The starting design is a 65-residue minibinder with three helices, modelled against a SnoaL-like domain-containing protein from Cyanobacteriota. It lies across the target's beta strands, touching them mainly through its first and third helices.

Target sequence, possibly one domain of the protein: MSKIDLVKKAFELVEANNVDDYIKGFTEDAIYKISNLDPVIGPAAIKEFAAPIMDNFTSVTHDIKNMWEQGDIVFAEMIVVYNRKDGKSFDIPALDIIEFEGDKVKKLQSFIDVSPIFA

Starting binder sequence: MYKITDEQLETLKKYLTPEELEELLKKVEAYNASGGRSTKIVTKFFKGVMKSMSIVNKREEAAKQ

Nothing here has been tested at the bench: the structures and all changes in binding are computed predictions.

On the binder's third helix, Phe46, Val49, Met50, Met53 and Ser54 cover a largely nonpolar stretch of the target that includes Trp68, Phe75, Pro93, Leu95 and Phe111. On the first helix, Tyr15 rests against the target's Ile73 and Phe75, Gln8 and Thr11 make hydrogen bonds, and Glu7 forms a salt bridge with the target's Lys107. The binder's Tyr2 and Tyr31 both reach the target's Asp113. Each variant is built on the best design so far and compared with it, and every substitution is in the binder.

Changing methionine 1 to glutamine and methionine 53 to phenylalanine is expected to hurt. Met1 had a backbone hydrogen bond to the target's Asp113, and Met53 lay against its Trp68 and Phe75. A rigid ring may fit there less easily than flexible methionine, but the variant has no reliable placement, so neither substitution can be singled out.

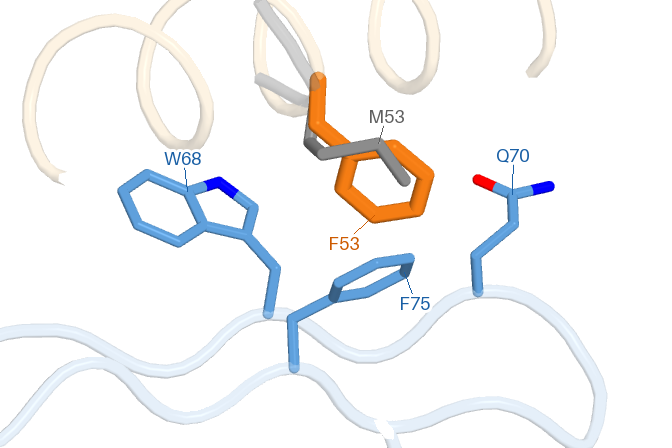
Methionine 53 to phenylalanine near Trp68, Gln70 and Phe75, with the old side chain gray, the new one orange and the target's residues blue. Only one of the repeated predictions is pictured each time, with dashes for its possible hydrogen bonds; the discussion ignores those that don't recur across predictions.

With serine 54 to isoleucine, predicted affinity decreases. Ser54 touched the target's Trp68, which seems a reasonable partner for a nonpolar side chain. The modelled pose is uncertain, however, and the contacts offer no explanation.

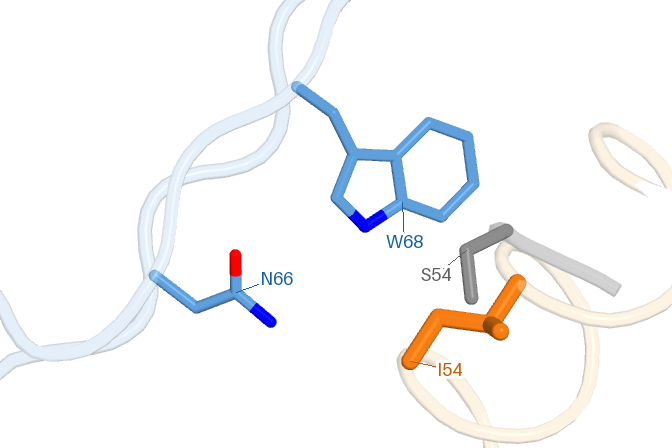
Serine 54 to isoleucine beside the target's Asn66 and Trp68.

Tyrosine 15 to lysine is expected to hurt. Replacing the ring that covered the target's Ile73 and Phe75 with a charged chain plausibly costs nonpolar contact, although this variant's position on the target is doubtful.

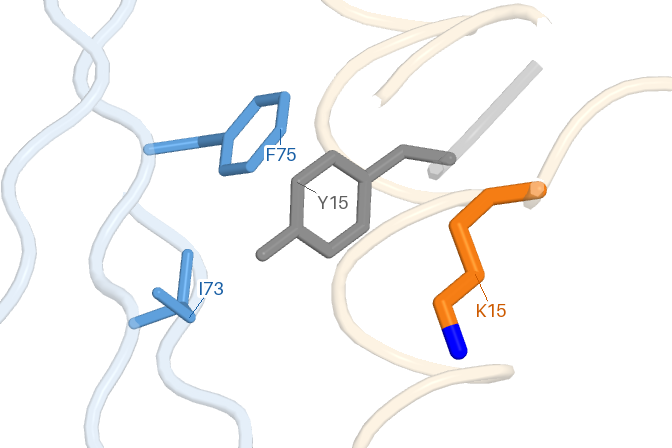
Tyrosine 15 to lysine near the target's Ile73 and Phe75, with the variant overlaid on the earlier pose.

Predicted affinity decreases when tyrosine 2 to histidine is paired with arginine 59 to methionine. Tyr2 hydrogen-bonded to the backbone of the target's Pro93 and touched Phe111, Ile112 and Asp113, whereas Arg59 had no lasting contact. That makes position 2 the likelier cause, but no dependable pose emerges to check it.

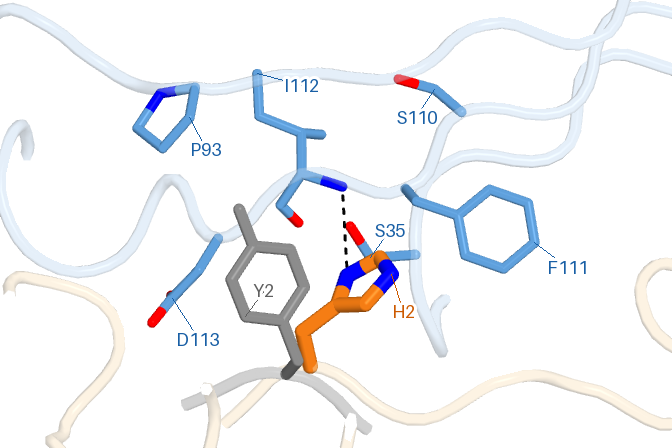
Tyrosine 2 to histidine among the target's Pro93, Phe111, Ile112 and Asp113.

Glutamine 8 to valine with phenylalanine 46 to glutamate is expected to hurt. Valine cannot make Gln8's side-chain hydrogen bond to the backbone of the target's Ser35. Glutamate brings a negative charge to where Phe46 met the target's Pro93, Ala94, Leu95, Phe111 and acidic Glu77. Either could be costly, and the new pose is too uncertain to interpret.

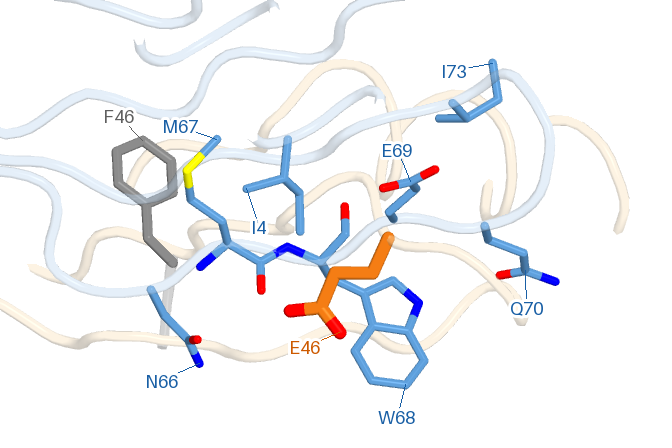
Phenylalanine 46 to glutamate, overlaid on the earlier pose, with target residues including Asn66, Met67, Trp68 and Ile73.

For phenylalanine 46 to isoleucine plus methionine 53 to isoleucine, predicted affinity decreases. Both positions stay nonpolar, but a shorter, branched side chain may not span the target's Pro93 to Phe111 patch as Phe46 did, or follow its Trp68 and Phe75 as Met53 did. The arrangement of the complex is again unresolved.

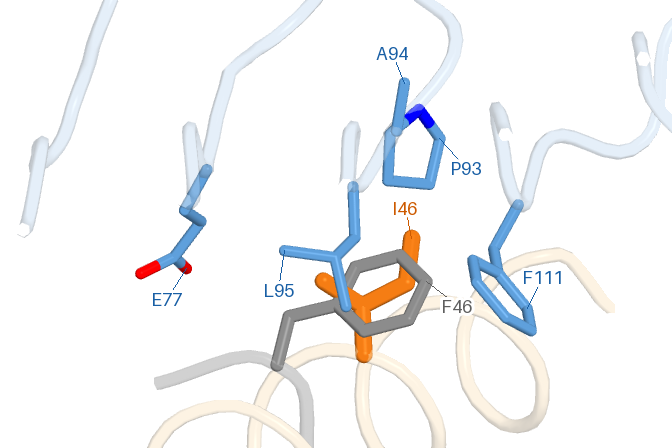
Phenylalanine 46 to isoleucine facing the target's Glu77, Pro93, Ala94, Leu95 and Phe111.

Valine 42 to leucine with isoleucine 55 to lysine is expected to help greatly. Neither original residue had a persistent target contact. The longer Leu42 now reaches the target's Pro93, while Lys55 remains off the interface, where a charge presumably suits the solvent. The binder's Tyr2 and Gln8 gain hydrogen bonds to the backbone of the target's Ile112 and Ser110, and its Lys47 meets Glu77, though Met1 and Lys3 each lose a contact. The credit belongs to the pair, and both are carried forward.

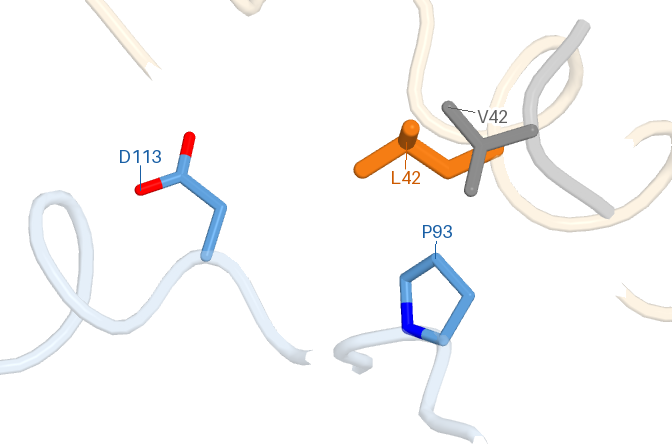
Valine 42 to leucine near the target's Pro93 and Asp113.

Predicted affinity increases with threonine 39 to methionine, serine 54 to isoleucine and asparagine 57 to valine together. Met39 keeps the contact with the target's Pro93, and Ile54 rests on Trp68, which serine only grazed in the preceding design. Val57 trades asparagine's hydrogen bond to Trp68 for contact with Gln70 and Phe75. The binder's Met53 also gains the target's Leu95 and Ile97, and Lys58 gains Trp68, while Thr11, Tyr15 and Val49 each give up a contact. Better nonpolar coverage by the third helix is a plausible reason, and all three substitutions are kept. Ile54 was unfavorable alone in the starting design, so its effect seems to depend on its surroundings.

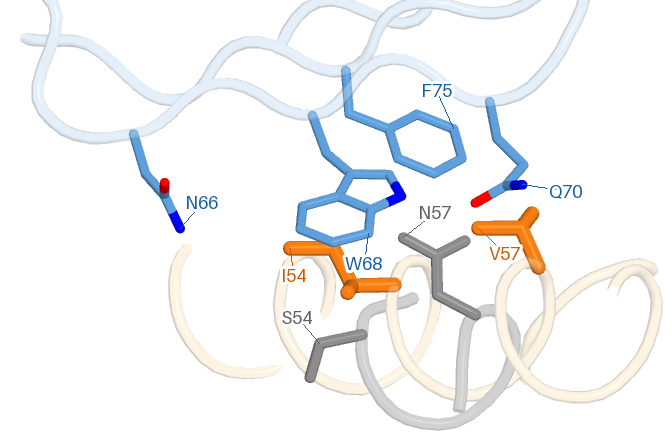
Asparagine 57 to valine and serine 54 to isoleucine near the target's Trp68, Gln70 and Phe75, with the old binder overlaid on the new pose.

Tyrosine 2 to histidine, this time alone, is expected to hurt badly. Tyr2 touched the target's Asn36, Ile112 and Asp113 and hydrogen-bonded to the Ile112 backbone, but the shorter histidine holds no stable contact. The binder shifts, making some new contacts through Gln8 and Leu12 but losing the salt bridge from Glu7 to the target's Lys107. Tyr2 appears to anchor this end of the binder.

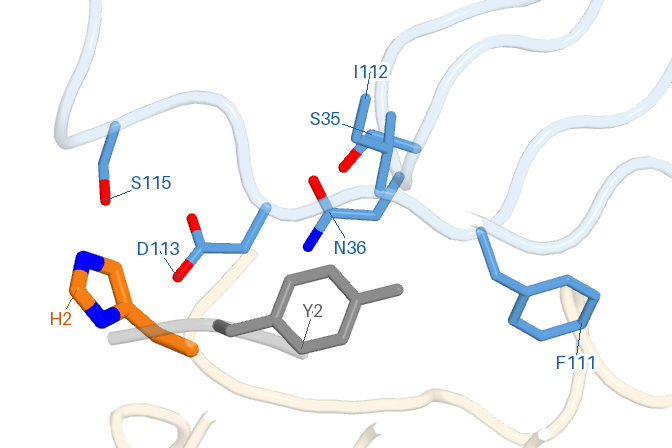
Tyrosine 2 to histidine beside the target's Asn36, Ile112 and Asp113.

Predicted affinity decreases sharply with tyrosine 15 to phenylalanine and methionine 50 to threonine. Phe15 still meets the target's Phe75. Met50 had spanned the target's Asn66, Met67, Phe75 and Leu95, and threonine keeps only Asn66, adding Trp68 and a hydrogen bond to Glu77. The binder's Lys47 also loses its salt bridge with Glu77. The lost nonpolar reach at position 50 looks the likelier cause, though it is not tested separately.

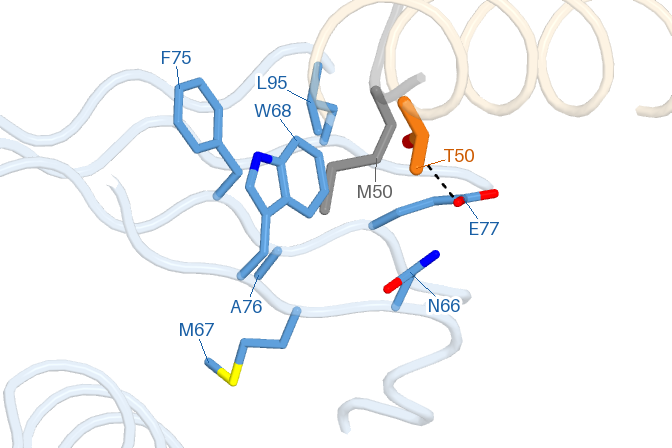
Methionine 50 to threonine among the target's Asn66, Met67, Trp68, Phe75, Glu77 and Leu95.

Methionine 39 to glutamine with lysine 58 to leucine is expected to hurt considerably. Position 39 still touches the target's Pro93 and position 58 its Trp68, so the contacts do not account for the drop. A polar amide may suit the proline ring less well, but either substitution could be responsible.

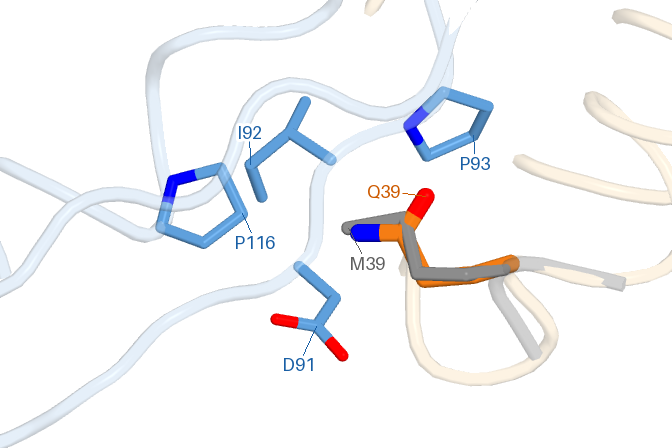
Methionine 39 to glutamine near the target's Asp91, Ile92, Pro93 and Pro116.

On changing lysine 47 to arginine, predicted affinity decreases. Arginine keeps both the contact and the salt bridge with the target's Glu77, leaving no evident cause. Conserving a charge does not guarantee an equivalent fit.

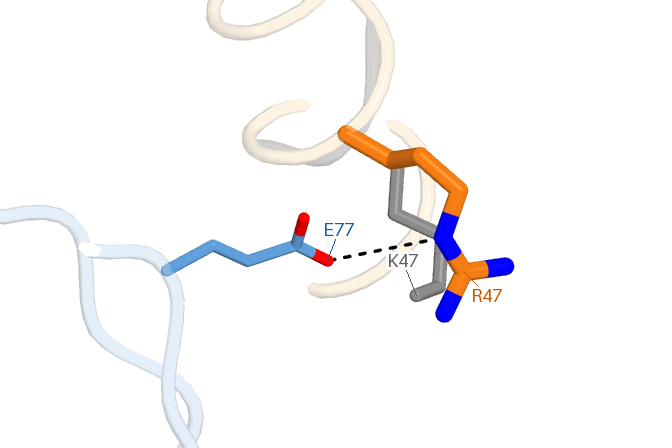
Lysine 47 to arginine opposite the target's Glu77.

Isoleucine 4 to serine with lysine 47 to histidine brings a large decrease in predicted affinity. Ser4 loses isoleucine's contact with the target's Phe111, and the nearby Tyr2 loses its hydrogen bond to Ile112. Histidine, mostly uncharged at neutral pH, offers the target's Glu77 a hydrogen bond in place of a salt bridge. Both sites may contribute.

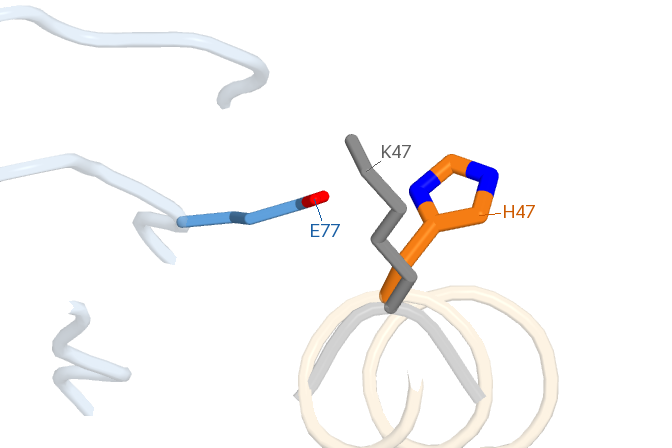
Lysine 47 to histidine opposite the target's Glu77.

Phenylalanine 46 to isoleucine on its own is expected to hurt. Isoleucine retains the target's Pro93, Ala94 and Leu95 and touches Glu77, but no longer reaches Phe111. The binder's Met53 also leaves Leu95. This suggests that the site needs the breadth of a ring as well as nonpolar character.

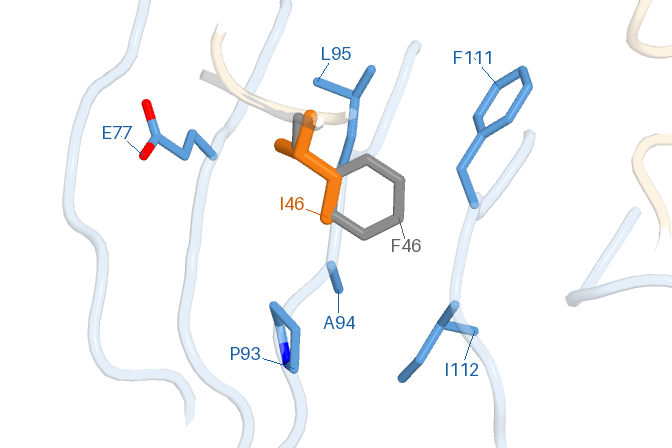
Phenylalanine 46 to isoleucine with the target's Glu77, Pro93, Leu95 and Phe111.

Predicted affinity decreases steeply with isoleucine 54 to valine. Valine still touches the target's Trp68, while the binder's Met50 swaps the target's Met67 for Ala76. One carbon fewer may cover the tryptophan less well in this pose, but such modest contact changes hardly explain the size of the loss.

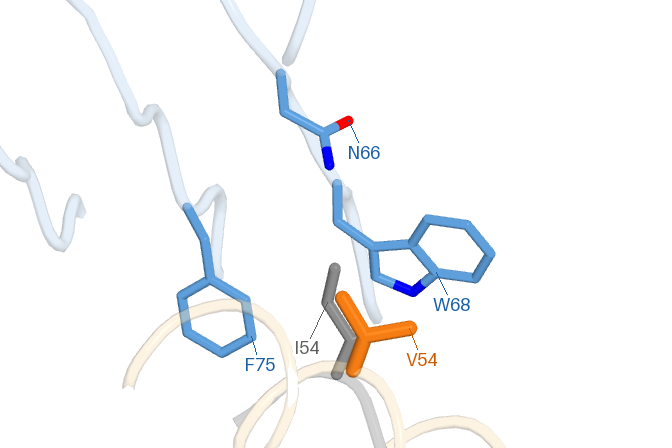
Isoleucine 54 to valine near the target's Asn66, Trp68 and Phe75.

Phenylalanine 45 to leucine is expected to help substantially, and it is carried forward. Neither side chain makes a lasting target contact, so the interface does not explain the gain. Leucine might fit better within the binder and steady the helix that carries Phe46, but that is conjecture.

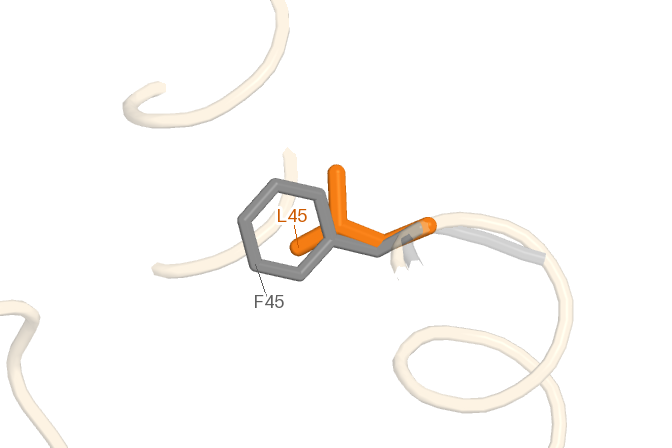
Phenylalanine 45 to leucine, with no target residue close enough to be drawn.

Glutamate 61 to alanine leaves predicted affinity essentially unchanged. Both residues touch the target's Gln70, suggesting that the acidic group adds little there. The best design so far keeps its glutamate.

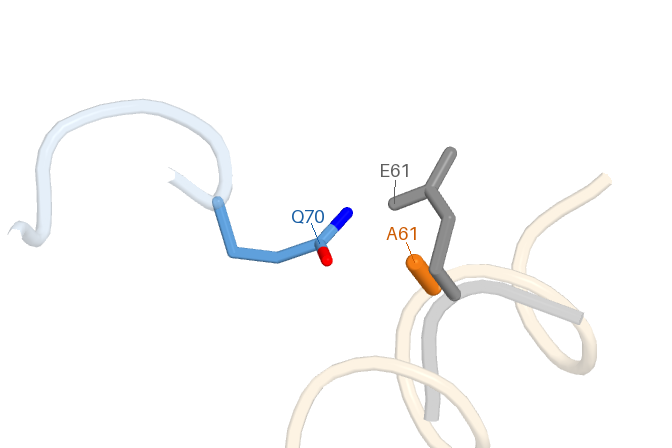
Glutamate 61 to alanine beside the target's Gln70.

Tyrosine 2 to tryptophan with valine 57 to isoleucine is expected to hurt markedly. Trp2 keeps the hydrogen bond to the target's Ile112 and the contact with Asp113, but loses Asn36. The binder's Met1 also loses its backbone hydrogen bond to Asn36, and Lys47 its contact with Glu77. Ile57 meets the target's Gln70 and Phe75 just as valine did. The bulkier ring may unsettle the binder's N-terminal loop, although crowding at position 57 cannot be excluded.

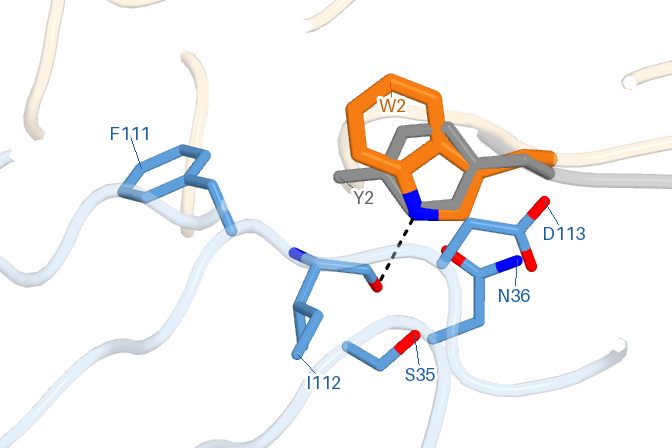
Tyrosine 2 to tryptophan among the target's Asn36, Phe111, Ile112 and Asp113.

The best design overall differs from the start by Met39, Leu42, Leu45, Ile54, Lys55 and Val57. Its predicted affinity is much higher, and its interface is modelled with confidence.

Final binder sequence: MYKITDEQLETLKKYLTPEELEELLKKVEAYNASGGRSMKILTKLFKGVMKSMIKVVKREEAAKQ

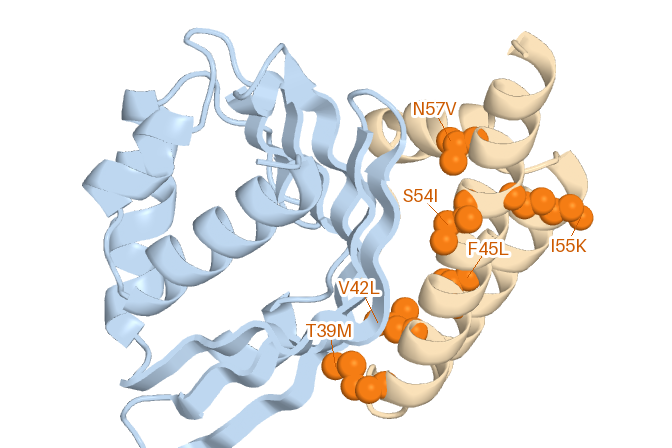
The whole final complex, with the target pale blue, the binder pale orange and the side chains that differ from the start as orange spheres.

Against this target, the predictions favor a long nonpolar face on the binder's third helix. Phe46 supplies a ring across the target's Pro93, Leu95 and Phe111, while flexible Met50 and Met53 reach Phe75 and Leu95. Met39 and Leu42 cover the target's Pro93, Ile54 its Trp68 and Val57 its Phe75, though these entered in groups. Lysine is preferred at binder position 47, opposite the target's Glu77, and leucine over phenylalanine at 45, away from the interface. Position 61 tolerates alanine.

At the binder's other end, the predictions favor tyrosine at position 2, beside the target's Asn36, Ile112 and Asp113. The best design also retains Ile4 against the target's Phe111, Tyr15 against Phe75, and the polar links from Glu7, Gln8 and Thr11. The models argue against charged or small polar residues on the nonpolar patches, and against shortening the side chains at 2, 46 or 54 in the improved design. Even similar replacements, such as arginine at 47 or valine at 54, can keep the same target partners and still lower predicted affinity.